User: A leucine, hydrophobic yet on the outside of a helix, marks a binding site on this ferredoxin from Planctomycetia. How does a 92-residue minibinder meet it?

Target: MSTATASMQECIQNCQECQTICADMLTSHCLVEGGDHVEQTHVKRMLDCIAACGACIDFMSRNSENHSLYCRACAEICKACAESCEKVGGMEKCVECCRTCEQSCSSMAA

Starting binder: GEEQARWLMLVVYPKLARAYRQMRARKVRKYARRGDRRKARIWRRRLRRFIRGTRRFLRRLRRKVRRAKSLEELFKIQREEARRLLRLPKEV

Computed backbone of the complex, before any changes:
Amino acid sequence: MSTATASMQECIQNCQECQTICADMLTSHCLVEGGDHVEQTHVKRMLDCIAACGACIDFMSRNSENHSLYCRACAEICKACAESCEKVGGMEKCVECCRTCEQSCSSMAA
Amino acid sequence: GEEQARWLMLVVYPKLARAYRQMRARKVRKYARRGDRRKARIWRRRLRRFIRGTRRFLRRLRRKVRRAKSLEELFKIQREEARRLLRLPKEV
Repeated sequence: MSTATASMQECIQNCQECQTICADMLTSHCLVEGGDHVEQTHVKRMLDCIAACGACIDFMSRNSENHSLYCRACAEICKACAESCEKVGGMEKCVECCRTCEQSCSSMAA
Repeated sequence: GEEQARWLMLVVYPKLARAYRQMRARKVRKYARRGDRRKARIWRRRLRRFIRGTRRFLRRLRRKVRRAKSLEELFKIQREEARRLLRLPKEV
């Protein structure tokens, strides 16, 4: 049951959506709001998530034997990003996509 | 402050530009794999324009950061230029 919902194609799509949503939110929302939204740790976690999702997509798209290892790292990075977005507030889209990406990447790493 | 504005322009924006380039490149590969030559050509053009546009934008920002006249000027350029360049255009 749960393995069917974490297929590689679904995980790729989740990482693509997460990268896009986080980049858009950082550019259009965080940089406009200022304050806690541009706090250095928060911005770095957003950037790490954006980069990790991009790399994870590349590994999975090539069916690399190492995609599981990278998906494990990506899941942890997405978890940290979701936590940062929750702390800052007003970033519900990022929290949702990061949690979805965290879950699908964790499933791919199993 | 002024230090944060410099960090955004010199570090954060280039990393965002790289991500938006990757998104466009993935569209090119997607439609090329599907055999959709029309959409692949559109996204190749978008990718080339984006690379040139962001290179010019980032070069201009570096010059302005070096010669900073006011923090207000830097933030205005940041808001106006970044929003125009750092986004994924609509599907075709």

Reply: That is target L31, touched by binder L8 and Y13. The same binder helix, the first, also covers target V43 and L47 and hydrogen bonds to Q19 and D24. All structures and binding effects here are computed, with no binder made or assayed. Each trial alters the template, the best design so far.

User: What comes of K to E at position 15 with L to I at position 86?

Reply: Binder K15 rests on target L47, while L86, in the third helix, grazes target T27. The pair is superior by the score and becomes the template. E15 keeps the L47 contact, and I86 brushes target T27, S28 and V32, differences too small to explain the gain.

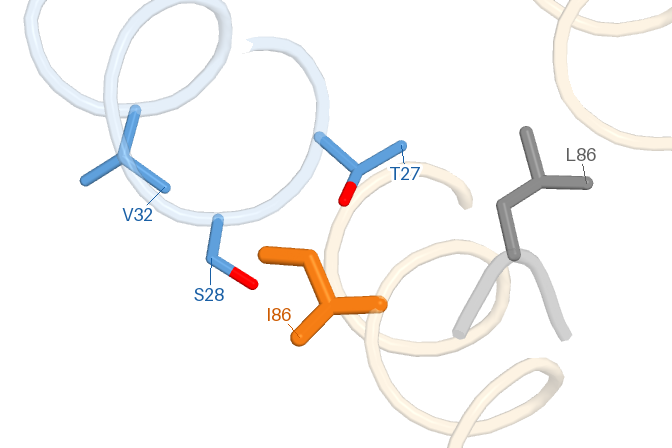
L to I at position 86, old side chain gray and new orange, with target T27, S28 and V32 in blue. Each close-up shows one of several predicted models, with close polar atoms joined by dashes; the description keeps to bonds found in a majority of the models.

User: And W to N at position 7 with E to F at position 15?

Reply: W7 lies against target Q40, V43 and K44, and E15 against L47. Predicted binding is about level, so the template stays. N7 has no lasting contact, while F15 reaches target L47, I50 and A51. One hydrophobic patch may compensate for the other.

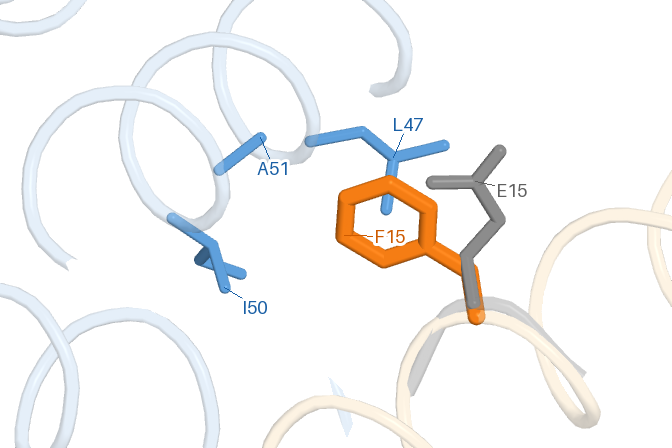
E to F at position 15, with target L47, I50 and A51.

User: What about Y to I at position 20 and R to N at position 26?

Reply: Y20 sits on target A23 and hydrogen bonds to A23, D24 and T27; R26 bonds to target Q19 and leans on I57. The result is a large predicted loss. Neither replacement holds a contact, probably because both are shorter and isoleucine lacks a hydroxyl.

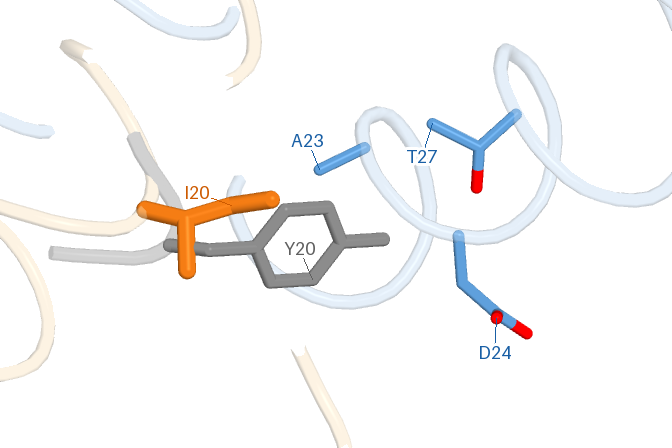
Y to I at position 20, with target A23, D24 and T27.

User: How do Q to M at position 4 and R to I at position 18 fare?

Reply: Q4 hydrogen bonds to the backbone of target V38, and R18 has no regular target partner. This variant is far inferior by the score. It cannot be placed reliably, so contacts offer no explanation.

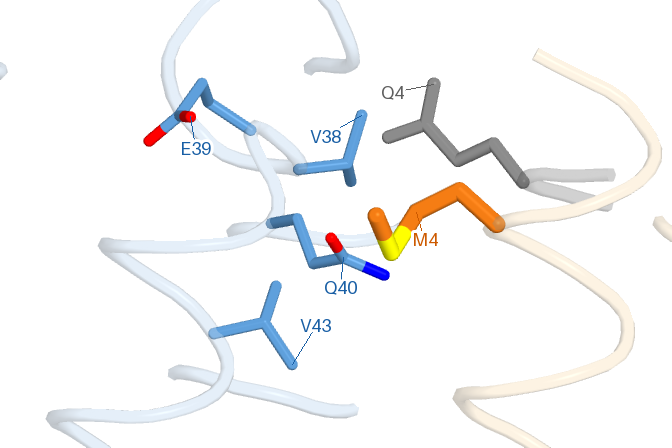
Q to M at position 4, with target V38, E39, Q40 and V43.

User: What does L to Y at position 16 do alone?

Reply: L16 nestles among target A23, L26, T27 and L47. The substitution is predicted to diminish binding greatly. Y16 bonds to T27 but leaves L26 and L47, and binder Y20 loses its bonds to the target backbone. The ring seems too large for this spot.

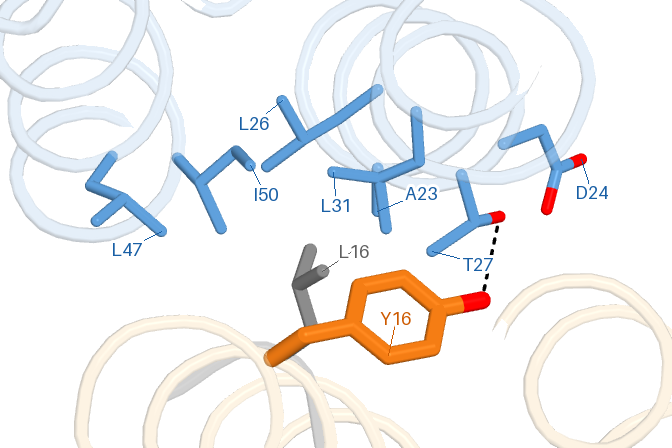
L to Y at position 16, with target A23, L26, T27 and L47.

User: Take Q to G at position 4, L to H at position 8, Q to Y at position 22 and R to K at position 29.

Reply: Q4 bonds to target V38, L8 skims target L31 and V38, Q22 bonds to target Q19, and R29 forms a salt bridge with target D58. A large predicted loss follows. With no trustworthy pose, the cause cannot be traced to any one substitution.

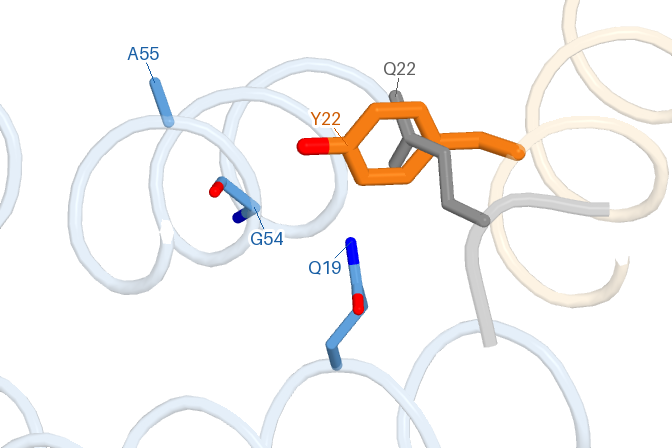
Q to Y at position 22, with target Q19, G54 and A55.

User: And Q to R at position 78?

Reply: Q78, in the third helix, makes no consistent target contact. The substitution is predicted to boost binding and joins the template. R78 lies against target L31 and hydrogen bonds to its backbone, so the longer side chain probably spans a gap that glutamine rarely closes.

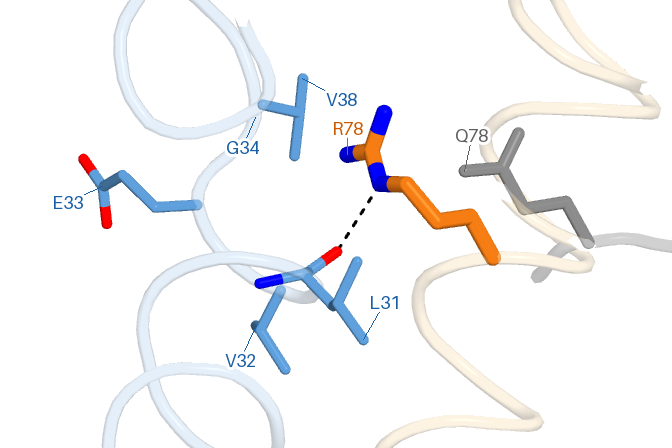
Q to R at position 78, with target L31, V32, E33 and G34.

User: What of W to F at position 7 with R to A at position 26?

Reply: W7 now touches target Q40 and K44, and R26 holds Q19 and I57. By the score, the pair is far inferior. F7 keeps the old contacts and adds target V43, whereas A26 reaches nothing. That suggests the missing arginine matters, though it is not changed alone.

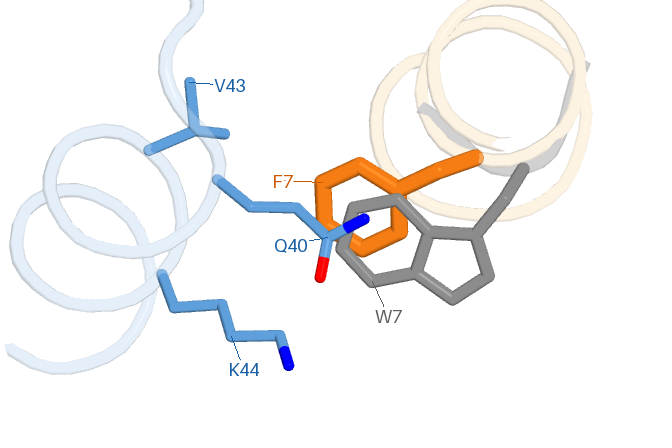
W to F at position 7, with target Q40, V43 and K44.

User: Consider R to Y at position 6, M to K at position 23, K to L at position 39 and I to F at position 86.

Reply: R6 and K39 lack stable target contacts; M23 covers target Q19 and T20, and I86 covers T27 and S28. Together the substitutions bring a large predicted loss. Y6 and L39 stay unengaged, K23 only grazes T20, and F86 keeps just T27. Thinner packing may be responsible.

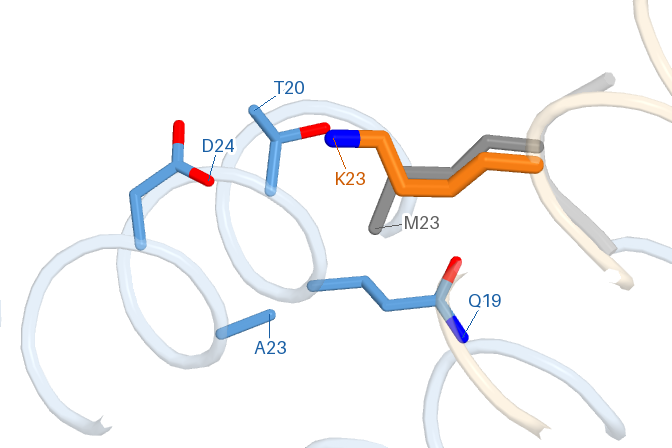
M to K at position 23, with target Q19, T20, A23 and D24.

User: How about L to Y at position 85?

Reply: L85 rests on target T27. Tyrosine is inferior by the score. It still meets T27, but binder V12 slips off target V43 and L47, hinting that the added bulk shifts the binder.

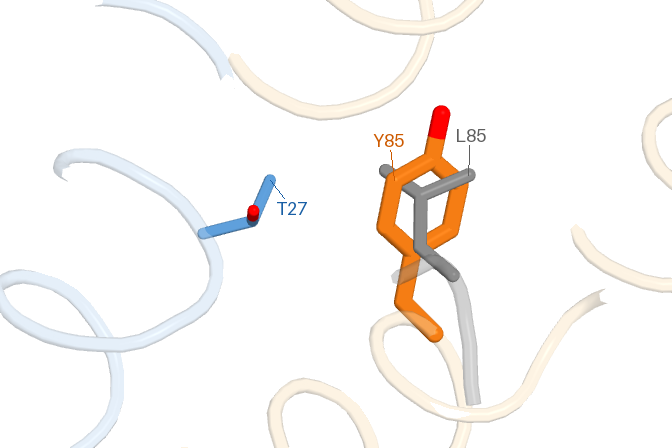
L to Y at position 85, with target T27.

User: What follows from Y to F at position 13, L to Q at position 16, A to Y at position 82 and L to Y at position 85?

Reply: Y13 and A82 touch target L31, L16 touches target A23, L26 and T27, and L85 also meets T27. The set is predicted to diminish binding sharply, and no dependable pose emerges. Burying a polar glutamine beside added rings plausibly disrupts the interface's centre.

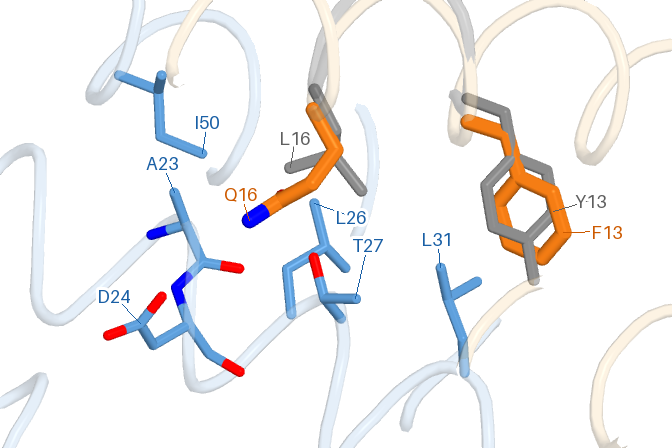
L to Q at position 16 and Y to F at position 13, with target A23, L26, T27 and L31.

User: And Y to L at position 13, A to V at position 19, M to I at position 23 and I to Y at position 86?

Reply: Y13 meets target L31, A19 skims target Q19 and I50, M23 covers target Q19 and T20, and I86 covers target T27 and S28. This is a predicted gain, and all four enter the template. L13 and I23 keep the same partners, V19 settles onto Q19 and I50, and Y86 adds target D24. Fuller packing likely helps, though no substitution is isolated.

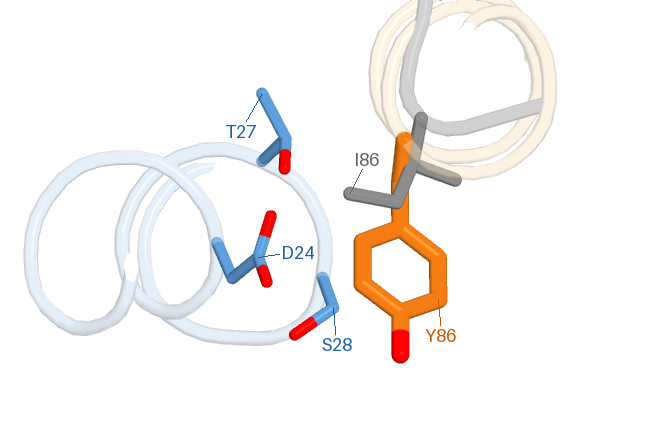
I to Y at position 86, with target D24, T27 and S28.

User: What about Q to N at position 4, E to R at position 15, R to Y at position 78 and Y to L at position 86?

Reply: On the target, these residues respectively meet V38, L47, L31, and the patch of D24, T27 and S28. The variant is far inferior by the score. N4 and Y78 preserve their contacts, but R15 hardly reaches L47 and L86 retains only S28, which may account for the drop.

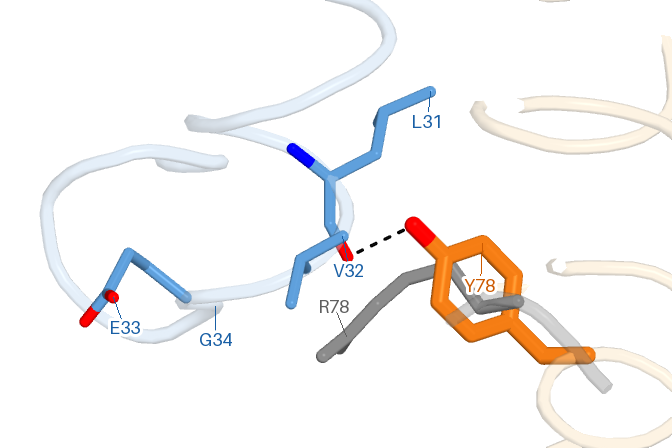
R to Y at position 78, with target L31, V32, E33 and G34.

User: How does Q to V at position 4 do with L to F at position 85?

Reply: Q4 bonds to the backbone of target V38, and L85 lies on T27. The outcome is a predicted loss. V4 trades that bond for contact with target Q40, and F85 stays on T27 while binder Y20 stops packing there. A ring at 85 may again crowd its neighbours.

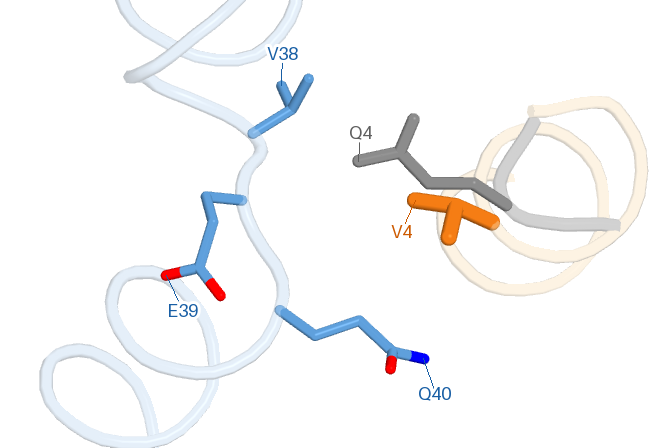
Q to V at position 4, with target V38, E39 and Q40.

User: And L to V at position 8 with Y to F at position 86?

Reply: L8 spans target L31, V38 and V43, and Y86 spans target D24, T27 and S28. These substitutions are predicted to diminish binding greatly. V8 keeps only L31, and F86 only T27. Both leucine's reach and tyrosine's hydroxyl could matter.

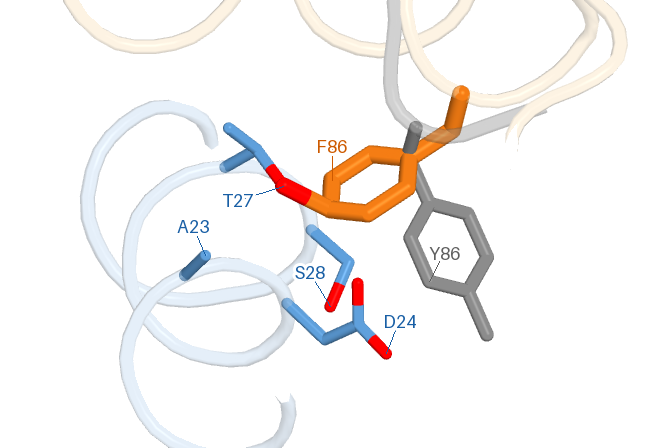
Y to F at position 86, with target A23, D24, T27 and S28.

User: What does A to R at position 82 do?

Reply: A82 tucks against target T27 and L31. Arginine is inferior by the score. It meets target V32 instead, while binder L13 loses L31 and binder Y20 loses T27. There appears to be too little room for a long side chain.

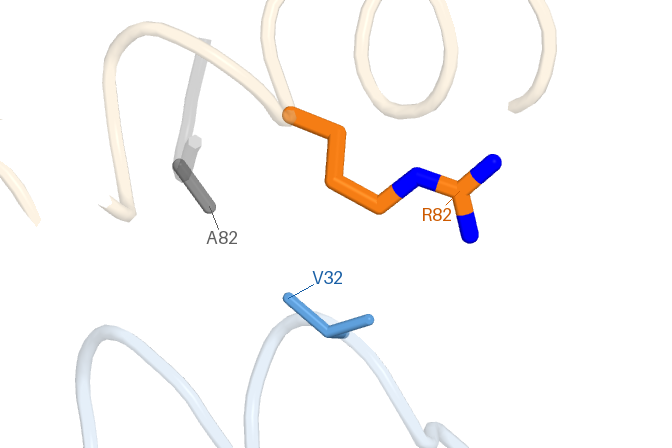
A to R at position 82, with target V32.

User: And A to M at position 82?

Reply: Replacing the same alanine, against target T27 and L31, gives a large predicted loss. M82 touches L31, but binder L13 and Y20 lose the same contacts as with arginine. Since methionine is uncharged, size is the likelier shared problem.

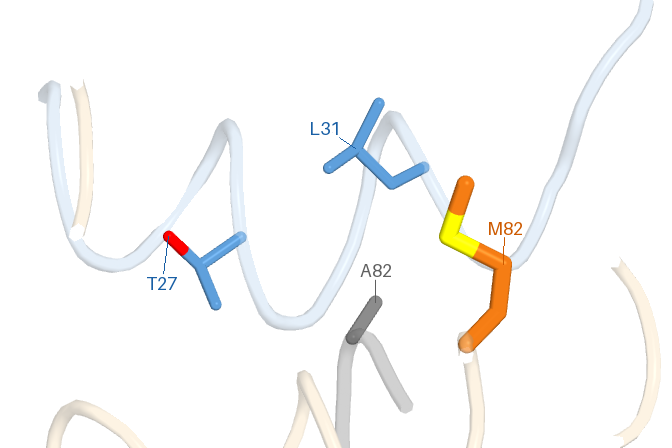
A to M at position 82, with target T27 and L31.

User: Which design is best overall?

Reply: The template carrying E15, R78, L13, V19, I23 and Y86 is far superior to the start by the score, with a confidently predicted interface.

Its sequence: GEEQARWLMLVVLPELARVYRQIRARKVRKYARRGDRRKARIWRRRLRRFIRGTRRFLRRLRRKVRRAKSLEELFKIRREEARRLYRLPKEV

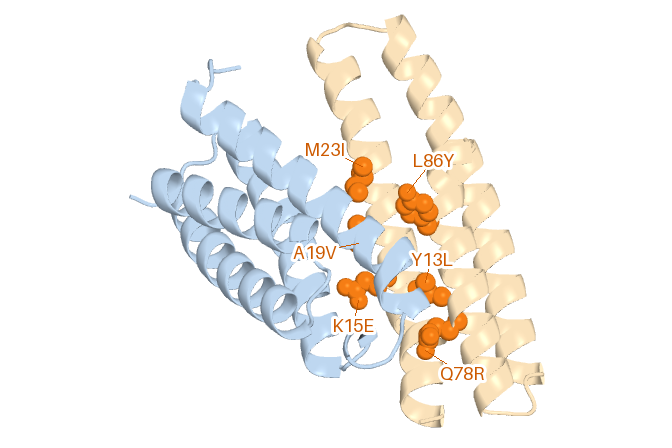
The whole final complex, target pale blue and binder pale orange, with side chains that differ from the start as orange spheres.

User: What does this target want from a binder?

Reply: The predictions favor a helix of aliphatic side chains, binder L8, V12, L13, L16, V19 and I23, over the target surface around A23, L26, L31, V43, L47 and I50. Long hydrogen-bonding residues flank it: Y20 for target D24 and T27, R26 for target Q19, and R78 for the backbone of target L31. They also favor tyrosine at 86, over target D24, T27 and S28.

Single substitutions give the clearest predicted guidance: use arginine at 78, keep 82 small, and prefer leucine to tyrosine at 16 and 85. Combined substitutions suggest, less firmly, avoiding shorter residues at 8, 20 and 26 and a lysine at 23.